# An antibody Fv against a limonene-1,2-epoxide hydrolase domain

The target is a limonene-1,2-epoxide hydrolase domain-containing protein from Pseudomonadota.

Target sequence: MTRAPFDIIREFLDAWSTGPEPLEKAIRDLFRADTEWINMGLSKTVGPDQALAMGAKFEAAMGYAKITVETLHIAANGNVVLTERMDRLIAADGREIGAFALAGIFELDHDGKLIRWRDYTDPSAVAAIRGH

Starting Fv, numbered sequentially along each chain: VH: QVQLVQSGAEVKKPGASVKVSCKASGYNFKTYAMEWVRQAPRQGLEWMGEIGISRVPHRLNQKFKDRVTMTRDTSTSTVYMELSSLRSEDTAVYYCARDSGFSGFDYWGQGTLVTVSS VL: DIVMTQTPLSLSVTPGQPASISCRSSQSLEELFGFKLLYWYLHKPGQPPQLLIYEVSNRASGVPDRFSGSGSGTDFTLKISRVEAEDVGVYYCMQYLADPLTFGGGTKVEIK

Structure prediction before any mutation:
Amino acid sequence: MTRAPFDIIREFLDAWSTGPEPLEKAIRDLFRADTEWINMGLSKTVGPDQALAMGAKFEAAMGYAKITVETLHIAANGNVVLTERMDRLIAADGREIGAFALAGIFELDHDGKLIRWRDYTDPSAVAAIRGH
Amino acid sequence: QVQLVQSGAEVKKPGASVKVSCKASGYNFKTYAMEWVRQAPRQGLEWMGEIGISRVPHRLNQKFKDRVTMTRDTSTSTVYMELSSLRSEDTAVYYCARDSGFSGFDYWGQGTLVTVSS
Amino acid sequence: DIVMTQTPLSLSVTPGQPASISCRSSQSLEELFGFKLLYWYLHKPGQPPQLLIYEVSNRASGVPDRFSGSGSGTDFTLKISRVEAEDVGVYYCMQYLADPLTFGGGTKVEIK
């Protein structure tokens, strides 16, 4: 079943805000074994297992229970989806630990699976949260 | 107080298996990963793998890929490492260690001596 | 695998004198999300290893301020400003950048 790339990515990003189990399913459904997820200048993973492992380590290091994703702008050009987002780290008690303003590029294949995901953010935003 | 208490020493023959337990207390067991590290006689520390939180696949040192099984039981706050097809070079002290993101291995079990002798 | 090379293999130190341990990685230890992925452990006789320094330079809880870590890229150093009898043991660096996680070969510190 072929959905528009715009809708595939919007639904994927919305799953982040629902919690870890829906997020895990969303990652496994969208990612190929060779999907590259790149946080420019910060990290890179290949495939869903590395992505989930990196996420778990970041979660543990920062002390959040979930990430909420607020999509500010989204546009598609064929199988490439461009986003501007505010991603927020939310503690178990609902407190916002920190936030990242970022732009993301998603490249999909013809089957609607993710080839590559590149996120761009200010590296000092990560430092500020750790230093809080 | 955080504590990791491991099962007792074992003597095994080549080809057998050993299952070492590590019981955790004093912290929220479900939010931390557990690492397994061994030290053979007169040698340094060697990482064997990590069992992550429940929804995340565990990671193994490829050296042990077909011989190591790691499991966890949240109801008893216990992790297990099973090493099969034992060889004499598997004689070592086996440690569990707690891991929290990128903070390092902050608490270690007392170690379990496994001796493999023919 | 990232190879971690420690020097010296052993140190015999007069009490109260400084000690310095070098750890070199076979490739640059790039940061992940600003996390500096180099750690130091102390393995005292009769005890399990203990975390001494995390992220290159941060002392773990309860570690005295005579211990300090530094370095970047491929070269890292642990310093003890004044060695005491309780500091005897084998010191290990560890990299957390790439699987498998790897330790240095160890540096044995003794009091003479």

All structures and binding effects described here are computed, not measured.

## CDR-L1 and CDR-H3

The first design substitutes VL Leu32Phe in CDR-L1, where the leucine rests against Ser43 on a target strand. Under this substitution, predicted affinity moves sharply downward. The variant has no reliable bound structure, so its contacts are unknown, but a rigid aromatic ring may be too bulky here. The starting Fv remains the running best.

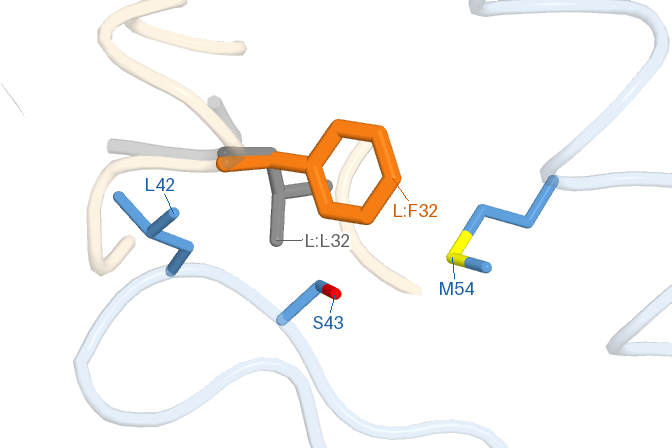
VL Leu32Phe, with the old side chain in gray, the new one in orange, and target Leu42, Ser43 and Met54 in blue. The close-ups each come from a single predicted structure, whose polar contacts are dashed; a bond that most other predictions lack is treated as absent in the text.

VH Ser100Pro replaces a CDR-H3 serine that only grazes target Ala60. Predicted affinity for the target worsens, and the serine stays. The complex cannot be modelled with confidence. Proline restricts the backbone and removes its amide hydrogen, either of which could disturb the loop.

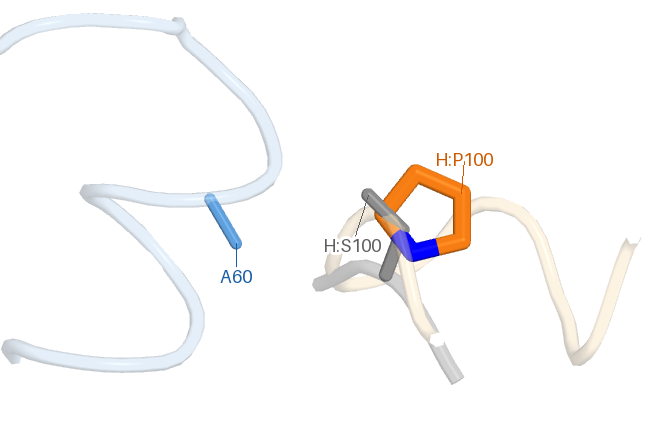
VH Ser100Pro beside target Ala60.

## CDR-H2 and the target helices

VH Pro57Tyr changes a CDR-H2 proline that lies against target Asp49. With this substitution engineered in, the Fv is expected to be a looser partner, and the design is set aside. No dependable binding geometry emerges. The compact proline may hold a loop shape that tyrosine cannot.

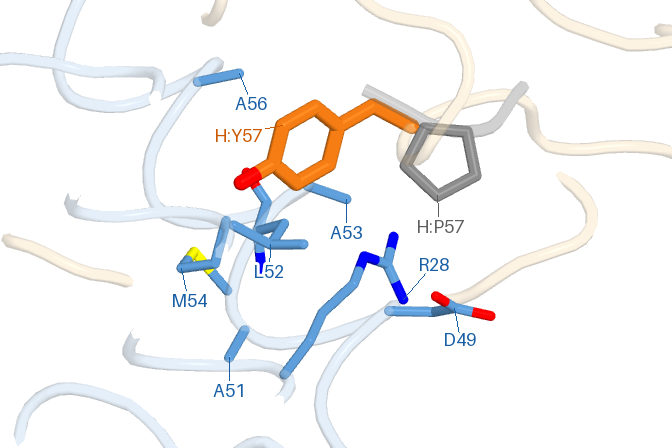
VH Pro57Tyr laid onto the earlier pose, with target Arg28, Asp49, Leu52, Ala53 and Ala56 among the residues drawn.

The next design combines VH Glu50Asp with VH Pro57Arg. The glutamate forms a salt bridge with target Lys57, and the proline meets target Asp49. Compared with the running best, the computed outcome is a large loss, and neither substitution is kept. The variant's placement is uncertain. Aspartate keeps the charge but may be too short to reach the lysine, although its effect cannot be separated from that of the arginine.

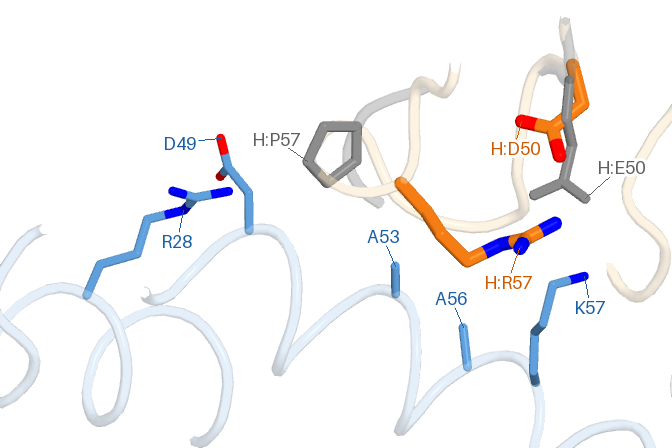
VH Glu50Asp and Pro57Arg laid onto the earlier pose, with target Arg28, Asp49, Ala53, Ala56 and Lys57.

VH Arg55Met replaces an arginine that forms a salt bridge with target Glu59. Against the running best, it is predicted to leave binding about the same, and the arginine stays. Methionine hardly reaches the glutamate, and the Fv shifts. VH Lys30 now meets target Ala92 and VH Ile53 meets target Gly63 and Tyr64, while VH Pro57 leaves target Asp49 and VL Phe35 leaves target Ala61. Either the salt bridge contributes little or the new packing offsets its loss.

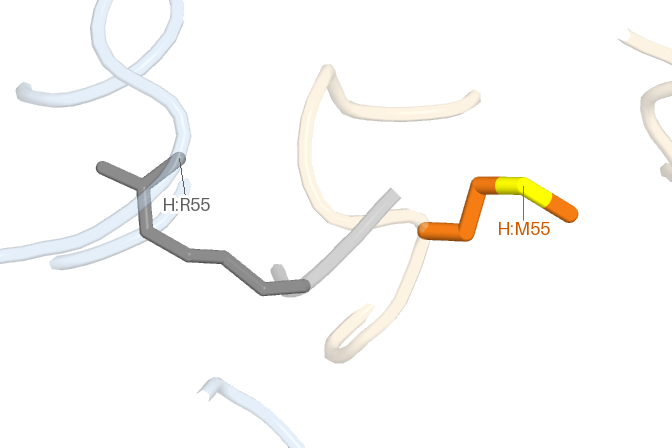
VH Arg55Met, with the old binder laid onto the new pose and no target residue near enough to draw.

## The heavy-chain loops around target Glu59 to Ala61

VH Ser100Arg returns to the serine that brushes target Ala60. Under this substitution, predicted affinity moves strongly upward, and the design becomes the running best. The arginine makes only glancing contact with target Lys57, Ala60 and Ala61. Elsewhere, VH Arg55 gains packing against target Glu24 and a backbone hydrogen bond to target Arg28, and VH Phe102 gains contact with target Met54. The light contacts of the new side chain do not explain so large a gain. Its positive charge may suit the C-terminal end of this target helix, where backbone carbonyls are typically exposed.

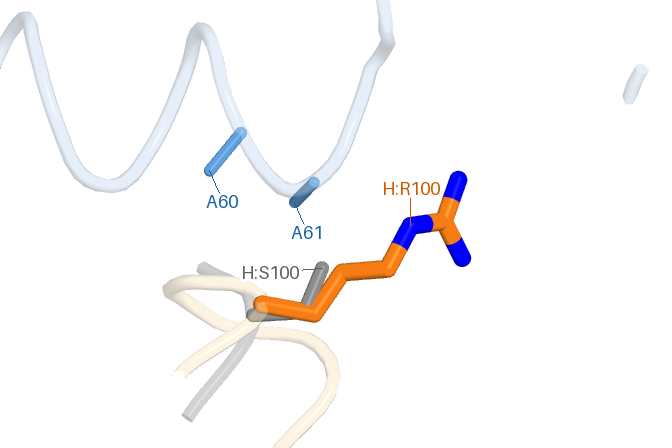
VH Ser100Arg beside target Ala60 and Ala61.

VH Ser103Leu alters a CDR-H3 serine that sits against target Ala61. Computed affinity improves, and the leucine joins VH Arg100 in the running best. It touches the same alanine, probably offering that methyl group a better nonpolar surface than serine does.

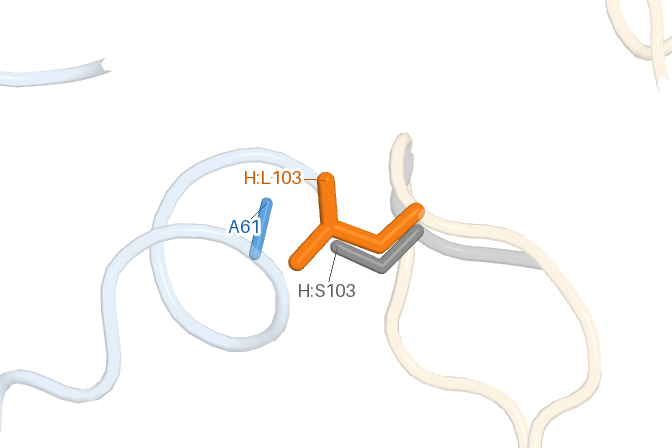
VH Ser103Leu beside target Ala61.

VH Arg55Phe replaces an arginine that now contacts target Glu24, bonds through its backbone to target Arg28 and pairs with target Glu59. With phenylalanine built in, the Fv is expected to be about as tight a partner as before, so the running best stands. Only the packing on target Glu24 remains, which suggests that the polar contacts add little net benefit.

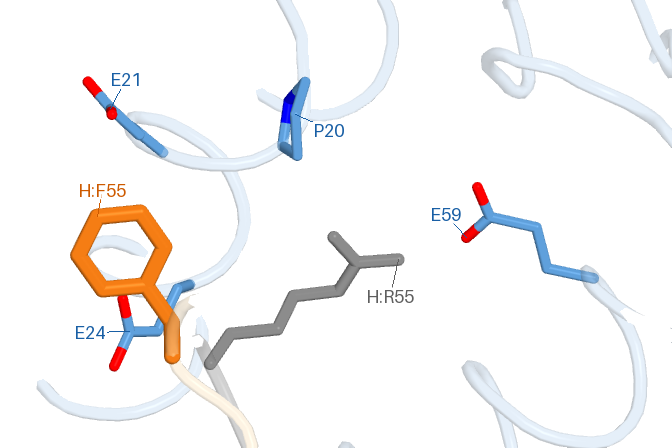
VH Arg55Phe with target Pro20, Glu21, Glu24 and Glu59.

VH Leu103Phe exchanges the leucine on target Ala61 for an aromatic residue. Relative to the running best, the predicted outcome is a large loss, and leucine is retained. The ring still meets the alanine, and VH Val56, VH Pro57 and VL Phe35 gain contacts with target Ala56, Leu52 and Met62, respectively. However, VH Tyr32 leaves target Ala60, and VH Arg100 loses hydrogen bonds that it makes in the running best to the backbone of target Ala60 and Ala61. Leucine seems to fill this space, whereas phenylalanine may push its neighbors off the helix.

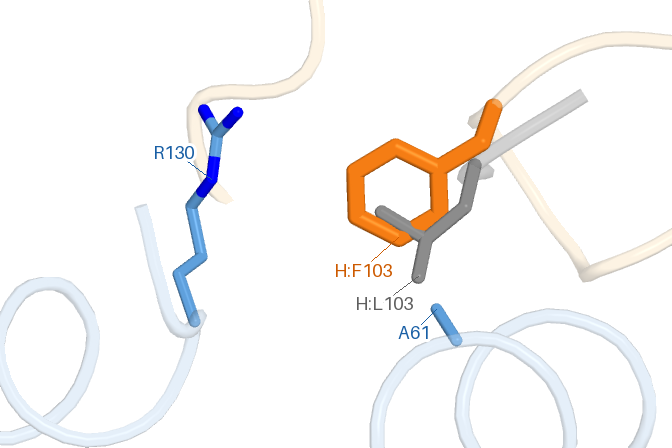
VH Leu103Phe with target Ala61 and Arg130.

VH Phe102Met changes the CDR-H3 ring that lies across target Met54, Lys57 and Phe58. Against the running best, it is predicted to give a poorer binder and is not kept. Methionine only skims these residues and target Ala61, while VH Arg55 gains contact with target Pro20. A flexible chain apparently covers this helix face less well than a broad ring, even though both are hydrophobic.

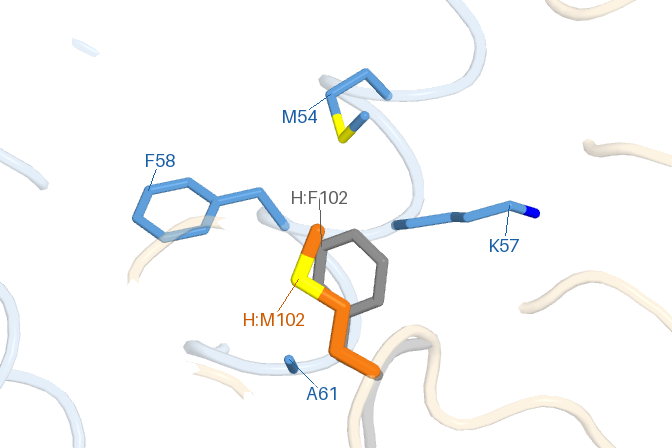
VH Phe102Met with target Met54, Lys57, Phe58 and Ala61.

VH Arg55His replaces the arginine that engages target Glu24, Arg28 and Glu59. Under this substitution, modelled affinity scarcely moves, and the running best is unchanged. Histidine rests on target Pro20 and Glu24, and VH Val56 takes over from VH Ile53 against target Ala56. As with methionine and phenylalanine, the salt bridge appears dispensable.

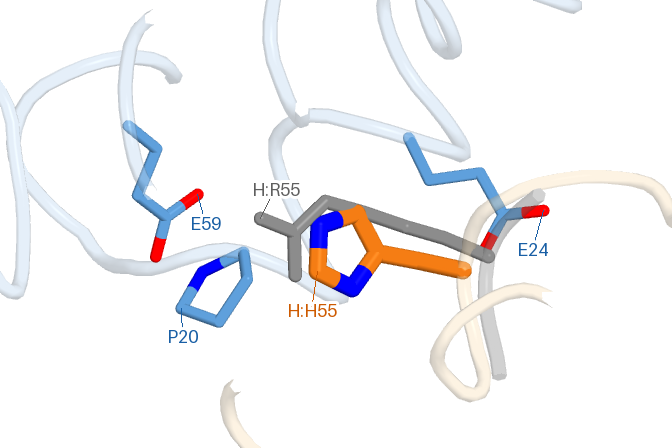
VH Arg55His with target Pro20, Glu24 and Glu59.

## The patch around target Phe58 and its borders

VH Phe102Tyr is paired with VL Phe35Asn. The VH ring covers target Met54, Lys57 and Phe58, and the VL ring contacts target Phe58, Ala61 and Arg130. Predicted affinity worsens greatly, and both phenylalanines stay. There is no trustworthy structure to inspect. Both substitutions bring polar groups to a largely nonpolar patch, a plausible cost that cannot be assigned to either alone.

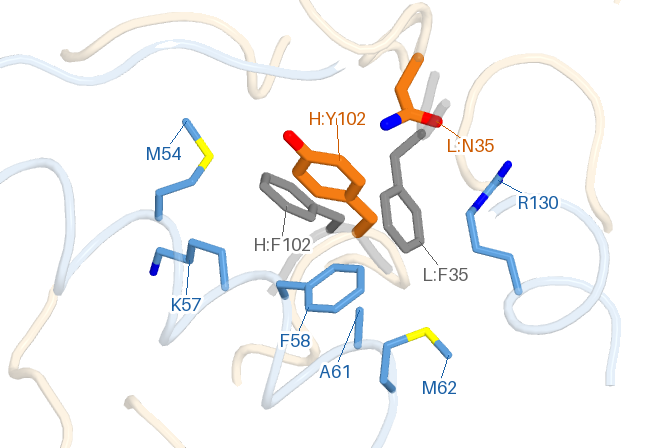
VH Phe102Tyr and VL Phe35Asn laid onto the earlier pose, with target Met54, Lys57, Phe58, Ala61, Met62 and Arg130.

Another design joins VH Val56Trp with VL Phe33Val. The original valine touches target Ala53. The phenylalanine nestles among target Asn39, Leu42, Ser43, Met54 and Phe58, and shares a main-chain hydrogen bond with that leucine. With both substitutions engineered in, the Fv is expected to be a much looser partner, and the pair is dropped. Its position on the target is unresolved. Tryptophan may crowd the helix, valine may leave a gap, or both.

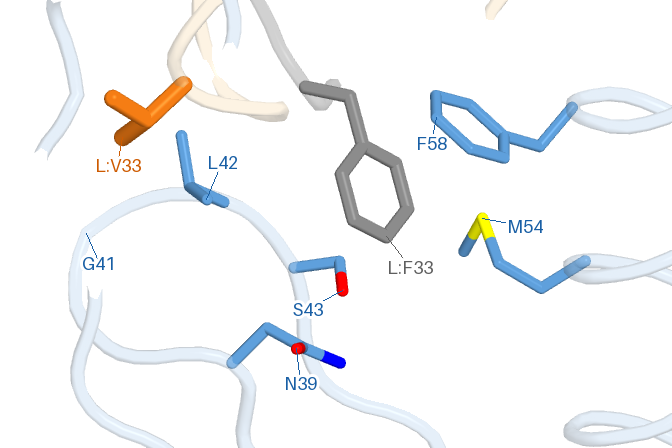
VL Phe33Val laid onto the earlier pose, with target Asn39, Gly41, Leu42, Ser43, Met54 and Phe58.

VH Arg100Asp reverses the charge of the residue that hydrogen-bonds to the backbone of target Ala60 and Ala61. Compared with the running best, the computed outcome is a large loss, so arginine is kept. Aspartate makes only faint contact with those alanines and target His132. The Fv shifts, gaining contacts with target Pro20 and Glu59 but losing packing on target Ala56 and Ala60 and the salt bridge from VH Glu50 to target Lys57. A carboxylate cannot donate hydrogen bonds to carbonyls, which probably makes it a poor match for this helix end.

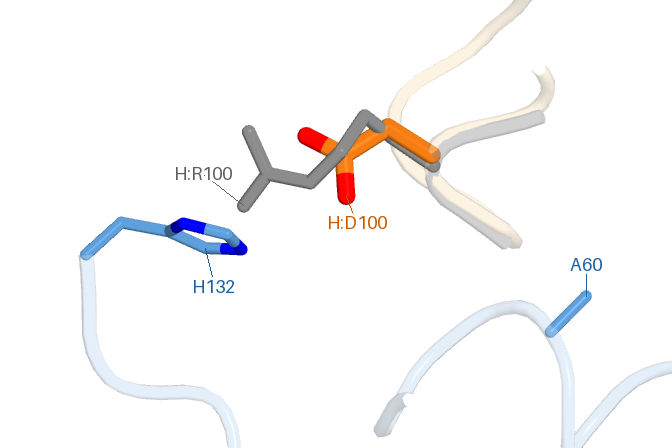
VH Arg100Asp, with the old binder laid onto the new pose, beside target Ala60 and His132.

VH Pro57Arg, this time alone, replaces the proline on target Asp49. Against the running best, it is predicted to give a far poorer binder, and proline stays. Arginine merely brushes target Glu24, Leu52, Ala56 and Glu59. VL Phe35 gains target Met62, but VH Ile53 and Val56 lose their packing on target Ala56 and Ala53, and VH Arg55 loses its salt bridge. Together with the tyrosine result, this suggests that proline positions the surrounding loop.

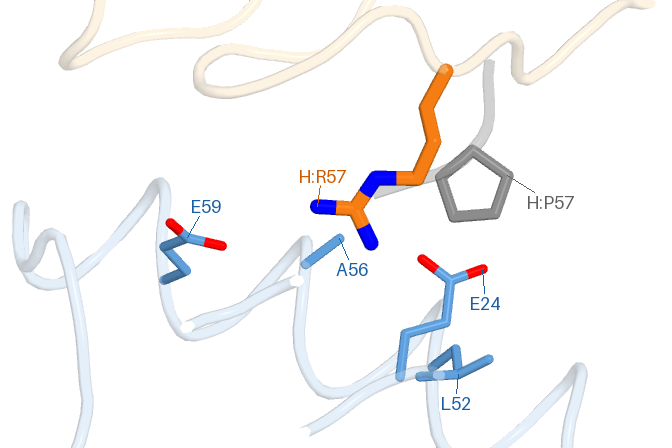
VH Pro57Arg, with the old binder laid onto the new pose, near target Glu24, Leu52, Ala56 and Glu59.

VL Leu32Ile and VL Phe33Leu change adjacent CDR-L1 residues. In the running best, the leucine touches target Met54, and the phenylalanine contacts target Asn39, Leu42, Ser43, Met54 and Phe58. Under the pair, predicted affinity moves upward, and both enter the running best. VL Ile32 still meets target Met54. VL Leu33 keeps the main-chain hydrogen bond to target Leu42 and lies against target Ser43, Met54 and Phe58. No added contact explains the gain. The aliphatic pair may fit with less strain, but neither substitution can be credited alone.

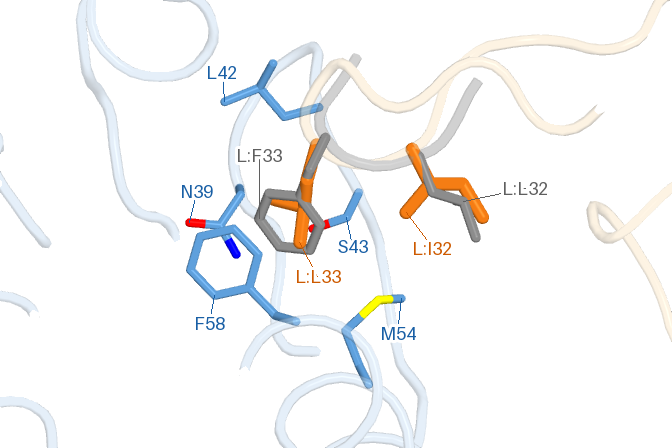
VL Leu32Ile and Phe33Leu with target Asn39, Leu42, Ser43, Met54 and Phe58.

VH Arg55Phe is made in this new background, where the arginine contacts only target Glu24. Computed affinity is roughly maintained, and arginine is retained. Phenylalanine lies against target Pro20, Glu24 and Leu52, and its backbone bonds to target Arg28. The extra contacts bring no evident benefit, consistent with a position that contributes little.

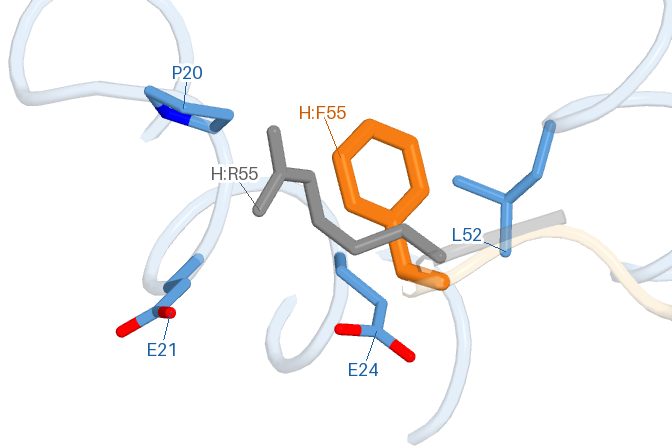
VH Arg55Phe with target Pro20, Glu21, Glu24 and Leu52.

## The whole interface

The best design overall carries VH Ser100Arg, VH Ser103Leu, VL Leu32Ile and VL Phe33Leu. It is predicted to bind far better than the starting Fv, and its interface is modelled with confidence.

Final Fv: VH: QVQLVQSGAEVKKPGASVKVSCKASGYNFKTYAMEWVRQAPRQGLEWMGEIGISRVPHRLNQKFKDRVTMTRDTSTSTVYMELSSLRSEDTAVYYCARDRGFLGFDYWGQGTLVTVSS VL: DIVMTQTPLSLSVTPGQPASISCRSSQSLEEILGFKLLYWYLHKPGQPPQLLIYEVSNRASGVPDRFSGSGSGTDFTLKISRVEAEDVGVYYCMQYLADPLTFGGGTKVEIK

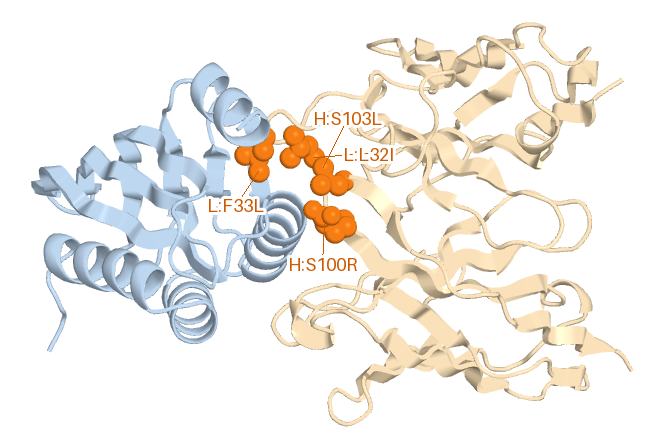
The final complex, with the target in pale blue, the binder in pale orange, and side chains that differ from the start as orange spheres.

The predictions favor a binder that covers target Met54, Phe58 and Ala61 with nonpolar side chains of matching size: phenylalanine at VH 102, leucine at VH 103, and isoleucine with leucine at VL 32 and 33. VL Phe35 completes this surface, though it is never varied alone. The predictions also favor arginine at VH 100, beside the backbone of target Ala60 and Ala61, and proline at VH 57. VH 55 accepts arginine, methionine, phenylalanine or histidine about equally.

Several polar contacts appear in both the starting and final models, although none is tested in isolation. VH Glu50, VH Asp99 and VL Tyr96 surround target Lys57, VL Glu55 and the VL Gly34 backbone engage target Arg130, and the backbone at VL 33 pairs with target Leu42.

The predictions disfavor phenylalanine at VL 32 or VH 103, proline or aspartate at VH 100, methionine at VH 102, and tyrosine or arginine at VH 57. They also disfavor two combinations: the more polar VH Tyr102 with VL Asn35, and the larger VH Trp56 with the smaller VL Val33.